# Nanobody edits against a response regulator receiver protein

The target is the response regulator receiver protein from Nitrospirota, possibly one domain of it.

Target sequence: MINEALLKTLTVLYVEDNDLVKRMLTKFLRRRVGNIYDKSNGKEGLDVYVKHQDEIDVVITGIEMPIMSGKEMIERIFEIDQFQPIIITTACRDEEHTSDKVCKNVIKPINEDDLLESIIYCVEKRVSQEISSNVSLAEHV

Starting nanobody, numbered sequentially along the chain: EVQLVESGGGLVQAGESLRLSCAASGSSAPIYFAGWYRQPPGKQREGVAAILSSDRTSYAESVKGRFAISKANAKNTVYLQMNSLRPEDTAVYYCKVYAPRGRYWGQGTQVTVSS

Here is the predicted structure of the unmutated complex.
């Protein structure tokens, strides 16, 4: 059973350039998570990430987007926090549309329950990394 | 808004035990995920233990077998049982709790273990 209570504590940044896809998945996620920011390209996504970094638990993003691609946005986010939980959504499993550095690569069509389980897994993985490593927990100002 | 109240710290001798508590106030929401972190003198904050959404636990290698994290959902409280304490366990201990609209840190409780 999906841990609904934990989901309600989480903030998601969802970046998707297809307006219909974005509206449909945002509607679903808004009912399930505590908060969601939805953006249409990597530049908007990155701007929100920088502003709300301390709040955002998981980034969900496509790759092929105008202005700034998902890969470019991901690279910039990892410069800020190399352990940021990121989930890529993609139609293609090739290296151009996936990354080994992110928590999960989700191949479309997206199964909604599988996505929720992936969100939970990635948050738990981040916490386990914090506990198992001698990593500095320096906070932003 | 959620406020965390940590308690149970103090001065003890090596080999003794302490039980830390972290209680969420100002909200009736259950604690869904929690962790304990510590900051030793002159060092950066480090992870100690976590209890995950599946009730699975994770421990830093230095405390495995000596510390146990648990939660009491009815009391909105997370505990850290610390057995066989050593001088190197001396630190300010912080709890971290996931609650609606964010993550919250306690103010810290001092644990001092003398030899």
């Amino acid at each position: 059973m999906i841990n609904e209570a934990l989901l309600k504590t989480l903030t998601v940044l969802y970046v998707e350039d297809n307006d219909l896809v974005k509206r449909m998945l945002t509607k679903f996620l808004r009912r399930r998570v505590g908060n969601i920011y939805d953006k249409s390209n990597g530049k908007e996504g990155l701007d929100v990430y920088v502003k709300h970094q301390d709040e955002i638990d998981v980034v969900i993003t496509g790759i092929e987007m105008p202005i700034m691609s998902g890969k470019e946005m991901i690279e910039r986010i990892f410069e800020i926090d190399q352990f940021q939980p990121i989930i890529i959504t993609t139609a293609c499993r090739d290296e151009e549309h996936t990354s080994d550095k992110v928590c999960k690569n989700v191949i479309k069509p997206i199964n909604e329950d599988d996505l929720l389980e992936s969100i939970i897994y990635c948050v738990e993985k981040r916490v386990s990394q914090e506990i198992s490593s001698n990593v500095s927990l320096a906070e932003h100002v | 808004e959620v406020q965390l109240v940590e308690s149970g710290g103090g001065l003890v001798q090596a080999g003794e035990s302490l039980r830390l508590s972290c209680a969420a106030s100002g909200s009736s929401a259950p604690i869904y995920f929690a962790g304990w972190y510590r900051q030793p003198p002159g060092k950066q904050r480090e992870g100690v233990a976590a209890i995950l959404s599946s009730d699975r636990t994770s421990y830093a290698e230095s405390v495995k077998g000596r510390f146990a994290i648990s939660k009491a959902n009815a009391k909105n409280t997370v505990y850290l049982q610390m057995n066989s304490l050593r001088p190197e366990d001396t630190a300010v201990y912080y709890c971290k709790v996931y609650a609606p609209r964010g993550r919250y840190w306690g103010q810290g409780t001092q644990v001092t273990v003398s030899s």

Every structure and every outcome here is computed, not measured, so real binding may turn out differently.

## Step 1: Tyr32His + Tyr98Met

The first parent is the starting design. In CDR1, its Tyr32 lies against target residues Ala5, Leu6 and Thr9. In CDR3, its Tyr98 covers Thr9, Leu10 and Val123. Both edits replace a tyrosine, one with histidine and one with methionine.

Computed binding stays about level, and the parent is kept. His32 still rests on Ala5 and Leu6, while Met98 makes only light contact with Leu6, Thr9 and Leu10. Arg56 loses its salt bridge with Glu124, and Arg103 its hydrogen bond to the Asp54 backbone. The contacts look poorer than the outcome suggests, and nothing in them explains the difference.

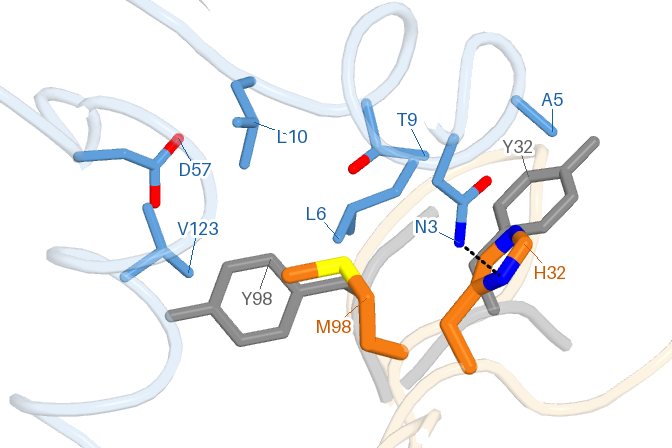
Close-up of Tyr32His and Tyr98Met near target residues Ala5, Leu6, Thr9, Leu10 and Val123, with the old side chains gray, the new ones orange and the target's residues blue. Only one of the repeated predictions is pictured each time, with dashes for its possible hydrogen bonds; the text follows the consensus of the predictions, so the two can differ.

## Step 2: Leu52Thr

Leu52, in CDR2, sits against Glu124 and Val127 on a target helix. The edit puts a smaller, partly polar side chain there.

No clear change in affinity is expected, so the parent stays. Thr52 keeps Glu124 but loses Val127. Elsewhere, Ser58 gains a hydrogen bond to Ser128 and Tyr98 gains two, to Arg126 and Glu130, while Tyr98 leaves Leu10 and Arg103 loses its salt bridge with Asp57. These gains and losses may roughly cancel.

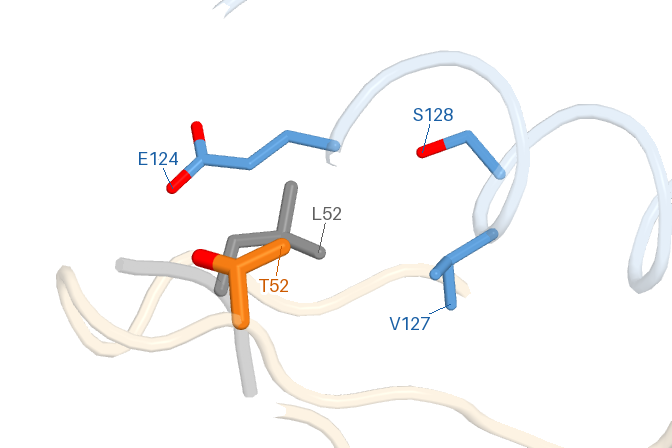
Close-up of Leu52Thr beside target residues Glu124, Val127 and Ser128.

## Step 3: Leu52Phe + Arg103Ser

Leu52 is again the CDR2 residue against Glu124 and Val127. Arg103, in CDR3, forms a salt bridge with Asp57, packs against it and hydrogen-bonds to the backbone of Asp54.

The pair is predicted to bind about as well as the parent, which is retained. Phe52 holds both of leucine's contacts, but Ser103 has no lasting contact with the target, and the salt bridge between the binder's Lys96 and Glu130 disappears. Phenylalanine's larger surface may offset some of that loss, though the pair cannot show it.

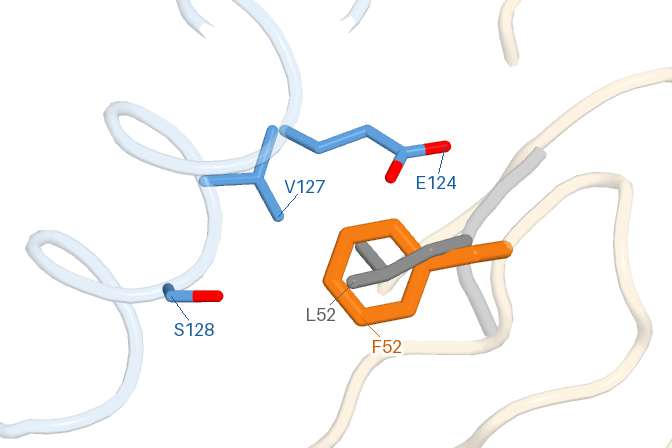
Close-up of Leu52Phe beside target residues Glu124, Val127 and Ser128.

## Step 4: Phe33Asn + Arg103Phe

Phe33, in CDR1, packs against Leu6 and Val127. Here it becomes a small polar asparagine, while Arg103, the partner of Asp57 and the Asp54 backbone, becomes phenylalanine.

This pair is expected to reduce affinity, and the parent stands. The model does not settle on a reliable placement, so no new contacts can be read. Polarity has replaced a greasy contact and a neutral ring has replaced a charge that paired with Asp57. Either mismatch could contribute.

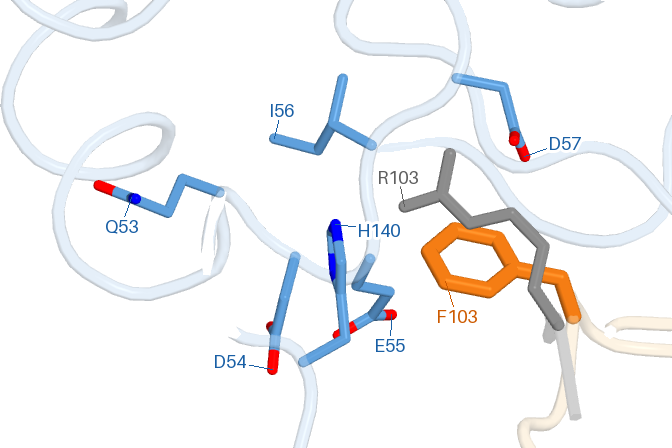
Close-up of Arg103Phe near target residues Asp54, Glu55, Ile56 and Asp57.

## Step 5: Leu52Ile + Arg103Leu

Leu52 changes to its branched isomer at the Glu124 and Val127 contact. At the same time, Arg103 gives up its charge, and with it the means to pair with Asp57, for a leucine side chain.

Computed binding goes down, leaving the parent in place. Again the predicted placement is too uncertain to interpret contact by contact. The lost charge opposite Asp57 is a plausible cause, but the isoleucine came with it and cannot be ruled out.

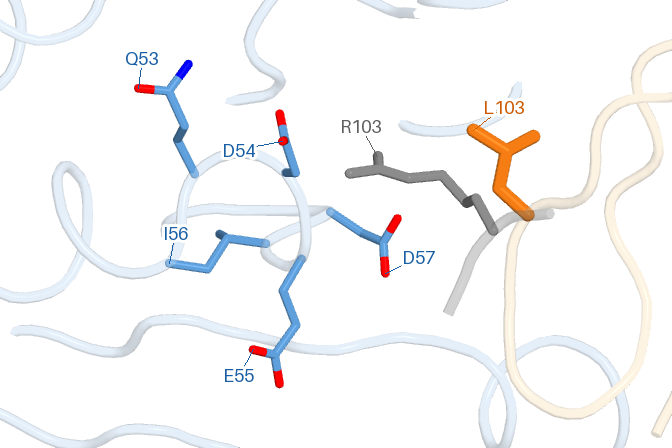
Close-up of Arg103Leu near target residues Asp54, Glu55, Ile56 and Asp57.

## Step 6: Arg56Tyr

Arg56, in CDR2, makes a salt bridge with Glu124. Tyrosine offers an aromatic ring and a hydroxyl group but no positive charge.

The edit is expected to weaken binding, and the parent is kept. The whole binder shifts: Tyr56 packs against Glu124 and hydrogen-bonds to Ser128, and Tyr32 gains a hydrogen bond to Asp57. In exchange, Tyr32 leaves Ala5, Ser53 loses its side-chain hydrogen bond to Glu124, Tyr98 leaves Leu10, and Arg103 ends up near the target's Arg126, which has the same charge. Losing a positive charge opposite Glu124 is the likely root.

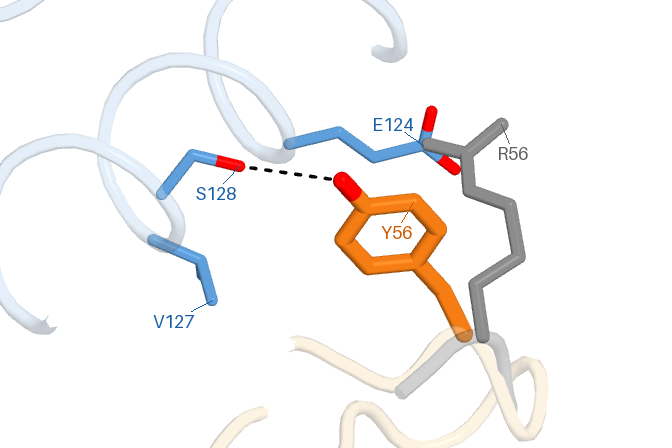
Close-up of Arg56Tyr near target residues Glu124, Val127 and Ser128, with the old binder laid onto the new pose.

## Step 7: Arg103Ile

This edit changes Arg103 alone. The parent's arginine reaches the acidic Asp57 and the Asp54 backbone; isoleucine is shorter, branched and uncharged.

Affinity is predicted to fall, so the parent remains. No dependable pose emerges from which to read replacement contacts. With no second edit involved, the drop belongs to this position, and the likely reason is that a greasy side chain cannot pair with Asp57.

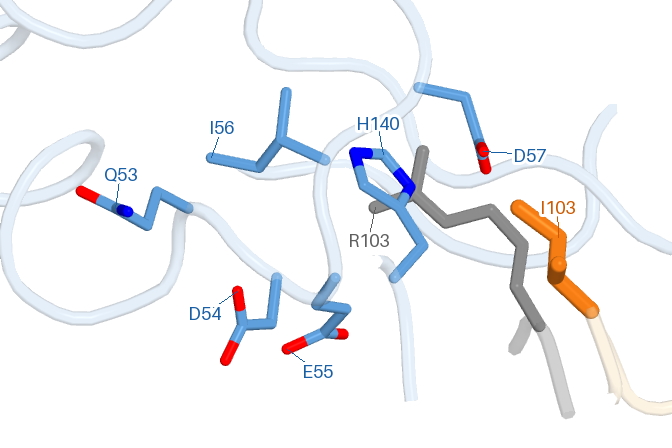
Close-up of Arg103Ile near target residues Asp54, Glu55, Ile56 and Asp57.

## Step 8: Leu52Pro + Tyr98Asp

Leu52 contacts Glu124 and Val127 from CDR2, and Tyr98 covers Thr9, Leu10 and Val123 from CDR3. The edits bring in a rigid proline and a negatively charged aspartate.

Computed binding drops sharply, and the parent is unchanged. The modelled placement is unreliable, so the new contacts stay unknown. A charge facing Leu10 and Val123 is a poor match, and proline may disturb the CDR2 backbone; the pair does not separate the two effects.

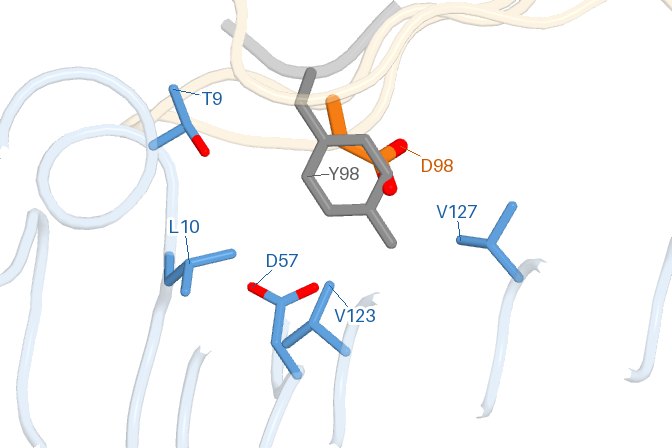
Close-up of Tyr98Asp near target residues Thr9, Leu10, Val123 and Val127, with the variant laid onto the earlier design's pose.

## Step 9: Ala50Tyr + Tyr59Leu

Both residues are in CDR2. Ala50 packs against Ile131 on a target helix, and Tyr59 only grazes the same residue. The edits enlarge the first side chain and shrink the second.

A large loss of affinity is expected, and the parent carries on. The model finds no trustworthy arrangement for this pair. Tyrosine may simply be too bulky where alanine fitted closely, though the change at Tyr59 could share the blame.

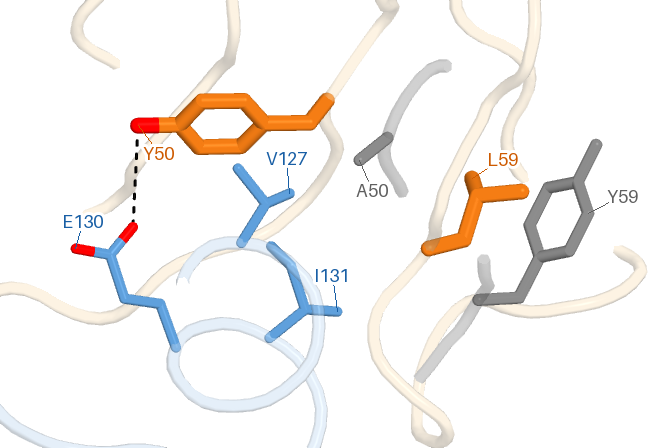
Close-up of Ala50Tyr and Tyr59Leu near target residues Val127, Glu130 and Ile131.

## Step 10: Pro100Gly

Pro100 lies in CDR3 and has only slight contact with Lys8 and Thr9. Glycine removes its side chain and its ring.

Computed binding goes up, and Pro100Gly is carried into the new parent. Gly100 touches Ala5, Lys8 and Thr9, all lightly, so direct contact hardly explains the gain. Glycine is more flexible than proline, which may let CDR3 settle better.

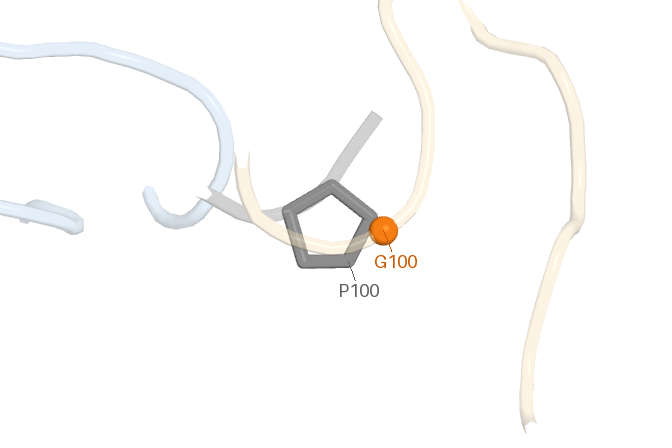
Close-up of Pro100Gly, with the old binder laid onto the new pose and no target residue close enough to be drawn.

## Step 11: Tyr98Leu

In the current parent, Tyr98 packs against Leu10, Val123 and Val127. Leucine is also greasy, but it is smaller and has no aromatic ring.

The edit is expected to reduce affinity greatly, so the parent holds. Leu98 keeps none of those three contacts and rests on Thr9 instead. Ser58 gains contact with Ser128, but Lys96 loses its salt bridge with Glu130, and Arg103 loses its hydrogen bonds to the backbones of Asp54 and Glu55. Leucine probably covers too little of the greasy patch.

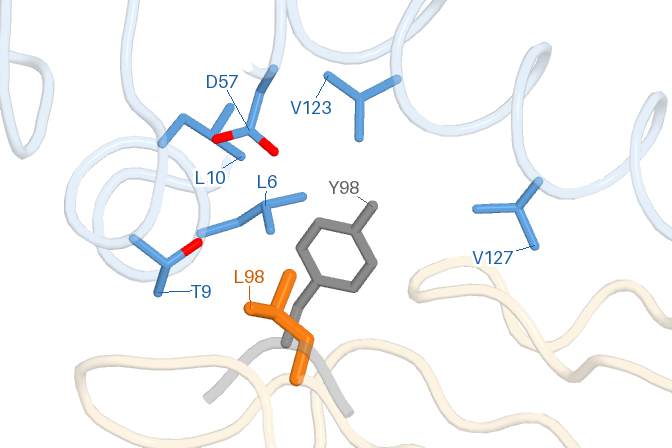
Close-up of Tyr98Leu near target residues Leu6, Thr9, Leu10, Val123 and Val127.

## Step 12: Tyr32Gln + Ser58Arg

Tyr32 lies against Ala5, Leu6 and Thr9, while Ser58, in CDR2, just brushes Ser128 and Ile131. The edits place a polar, non-aromatic side chain in CDR1 and a long, charged one in CDR2.

This pair is predicted to improve binding, and both edits join the parent. Gln32 keeps all three of tyrosine's contacts, and Arg58 now packs against Ile131. Arg103 loses its hydrogen bond to the Glu55 backbone, and Arg101 comes near the target's Lys8, which is also positive. The extra reach of Arg58 may help, but the edits were not tested apart.

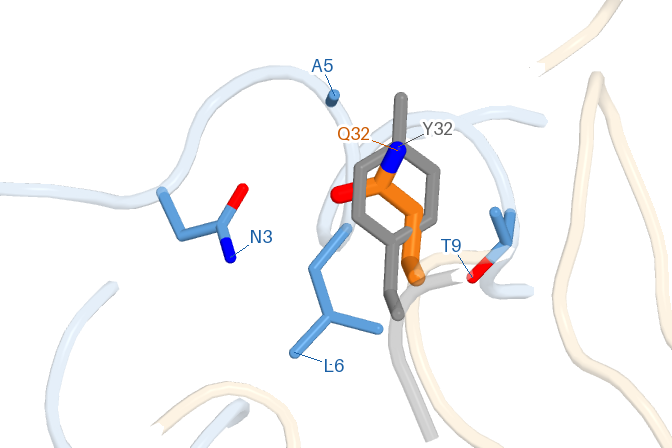
Close-up of Tyr32Gln near target residues Asn3, Ala5, Leu6 and Thr9.

## Step 13: Phe33Ile + Ser53Thr

Phe33 packs against Leu6, Val123, Glu124 and Val127 in this parent. Ser53, in CDR2, hydrogen-bonds to Glu124 through both its backbone and its side chain. One edit trades an aromatic residue for a branched aliphatic one; the other adds a methyl group.

Computed affinity rises again, and both edits are carried forward. Ile33 gives up only Val123. Thr53 keeps both hydrogen bonds and adds contact with Leu6, while Gln32 gains a hydrogen bond to Asn3, Leu52 packs against Val127, and Tyr98 reaches Leu6. Threonine's methyl group plausibly suits Leu6, but credit belongs to the pair.

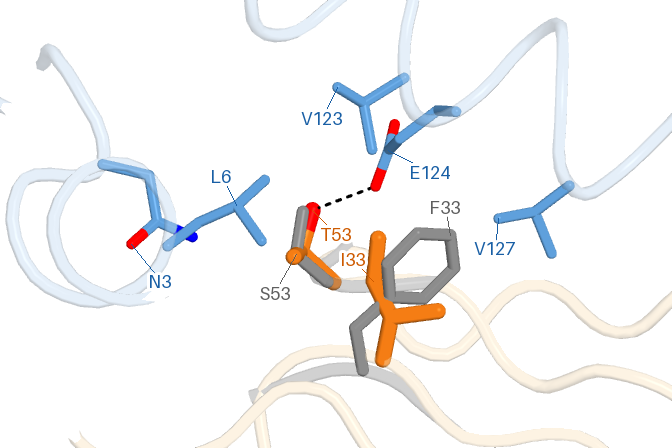
Close-up of Phe33Ile and Ser53Thr near target residues Asn3, Leu6, Val123, Glu124 and Val127.

## Step 14: Arg58Leu + Ala99Leu

Arg58 packs against Ile131, and Ala99, in CDR3, grazes Thr9. Both positions receive leucine.

Binding is expected to stay much the same, and the parent is not replaced. Leu58 reaches Ser128 as well as Ile131, Leu99 touches Thr9 no more firmly than alanine did, and Gln32 loses its hydrogen bond to Asn3. Leucine can evidently fill the space by Ile131 in the model, which suggests that the contact there does not depend on charge.

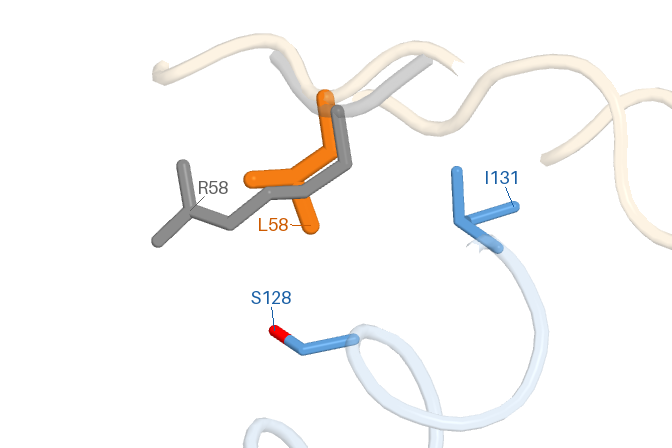
Close-up of Arg58Leu near target residues Ser128 and Ile131.

## Step 15: Gly102Leu + Arg103Ser

These CDR3 neighbours differ in role: Gly102 lightly touches Lys8 and Thr9, while Arg103 bonds to the Asp54 backbone and forms a salt bridge with Asp57.

Predicted affinity declines, and the parent stays. Leu102 gains nothing over glycine, and Ser103 only skims Thr9. Lys96 loses its salt bridge with Glu130, Tyr98 leaves Val123, and Arg101 moves away from Lys8. Serine is too short and uncharged to replace arginine at Asp57, although the bulk added at position 102 may also matter.

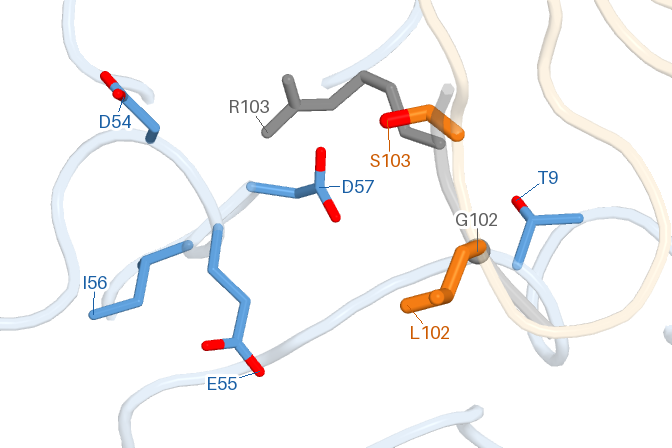
Close-up of Gly102Leu and Arg103Ser near target residues Thr9, Asp54, Glu55, Ile56 and Asp57.

## Step 16: Ser54Thr

Ser54, in CDR2, has a marginal contact with Glu124. Threonine keeps the hydroxyl group and adds a methyl.

The computed effect is close to nil, and the parent remains. Thr54 makes no lasting contact with the target. A residue at the edge of the interface has little to lose, which fits the flat result.

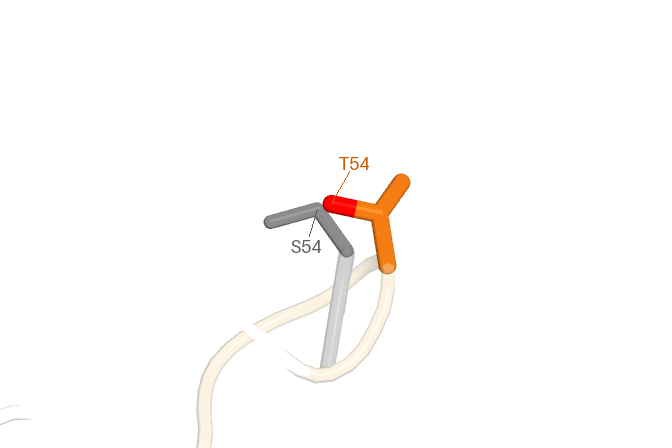
Close-up of Ser54Thr, with no target residue close enough to be drawn.

## Step 17: Gly102Val

Gly102 again starts with only slight contact with Lys8 and Thr9. This time valine replaces it, with Arg103 left intact.

The edit is expected to lower affinity, so the parent is retained. Val102 has no stable contact of its own. Trp105 gains a hydrogen bond to the Ala138 backbone, but Arg103 loses the one to the Asp54 backbone, and Arg101 no longer sits near Lys8. A branched side chain probably limits the loop's freedom where glycine allowed it.

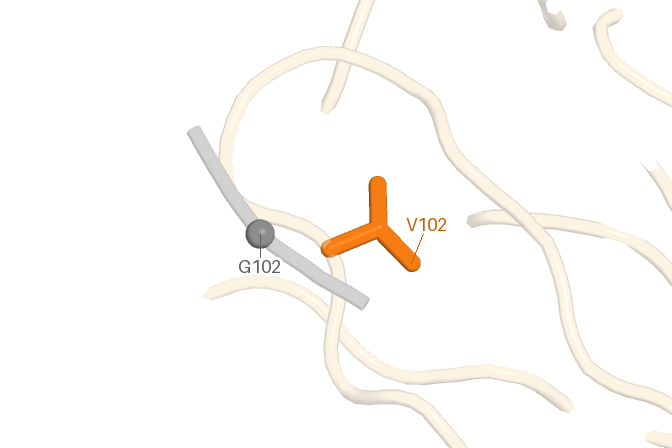
Close-up of Gly102Val, with the old binder laid onto the new pose and no target residue close enough to be drawn.

## Step 18: Tyr98Phe + Arg101Lys

Tyr98 covers Leu6, Thr9, Leu10, Val123 and Val127. Arg101, also in CDR3, packs against Gly34 and hydrogen-bonds to its backbone, but lies close to the positive Lys8. The edits remove a hydroxyl group from one and shorten the other while keeping its charge.

Computed binding holds steady, and the parent is kept. Phe98 preserves all five contacts, whereas Lys101 loses Gly34 and only lightly meets Lys8 and Thr9. The aromatic ring appears to supply most of what position 98 offers.

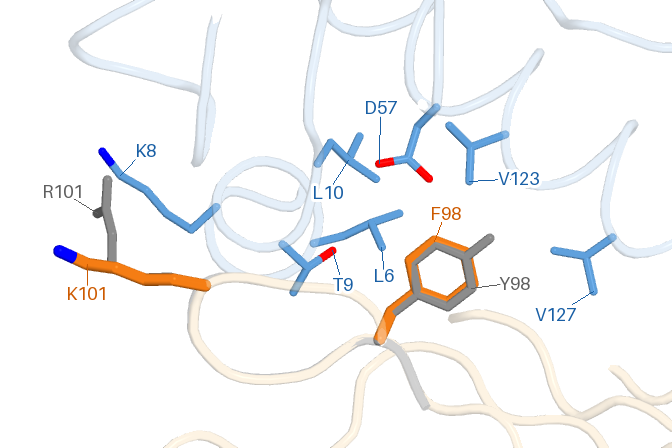
Close-up of Tyr98Phe and Arg101Lys near target residues Leu6, Lys8, Thr9, Leu10, Val123 and Val127.

## The final design

The best design overall is the parent set in step 13. It carries Pro100Gly, Tyr32Gln, Ser58Arg, Phe33Ile and Ser53Thr, and its predicted affinity is far better than that of the starting design.

Final sequence: EVQLVESGGGLVQAGESLRLSCAASGSSAPIQIAGWYRQPPGKQREGVAAILTSDRTRYAESVKGRFAISKANAKNTVYLQMNSLRPEDTAVYYCKVYAGRGRYWGQGTQVTVSS

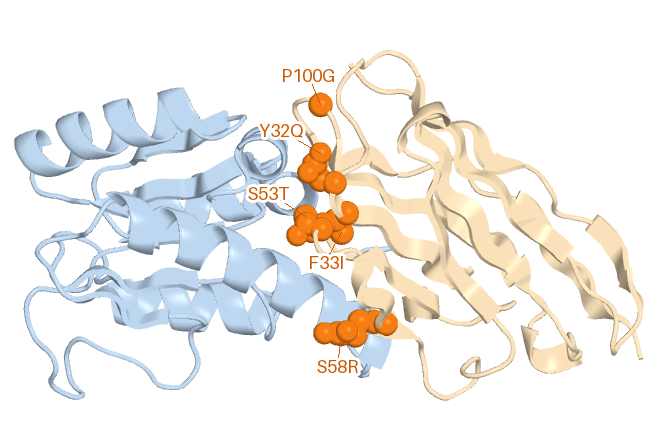
The whole final complex, with the target pale blue, the binder pale orange and the side chains that differ from the start shown as orange spheres.

## What this target wants from a binder

The predictions favor a broad aromatic side chain at position 98, over the target's Leu6, Leu10, Val123 and Val127. Phenylalanine matches tyrosine there, alongside Arg101Lys; leucine fares far worse. Methionine held level in the starting design, but only together with Tyr32His. Aspartate is best avoided, though its one trial included Leu52Pro.

At position 103, they favor arginine, facing Asp57 and the Asp54 backbone. Isoleucine alone lowers predicted binding, and the pairs with leucine or phenylalanine agree. Serine is less clear: level beside Leu52Phe, worse beside Gly102Leu. Arginine also looks best at position 56, opposite Glu124, where tyrosine was the only alternative tried.

Around the helix bearing Glu124 and Val127, position 52 accepts leucine or threonine, and probably phenylalanine. Isoleucine at 33 and threonine at 53 are favored as a pair. Glutamine at 32 and arginine at 58 are too, and leucine at 58 seems to serve equally well. Position 50, against Ile131, probably needs to stay small.

In CDR3, glycine is favored at 100 and at 102, where valine alone reduces predicted affinity. Tyr37, Arg45 and Lys96 contact Glu130, Ile131 or Leu137 in the final model, but they were never varied, so keeping them is the cautious choice rather than a tested one.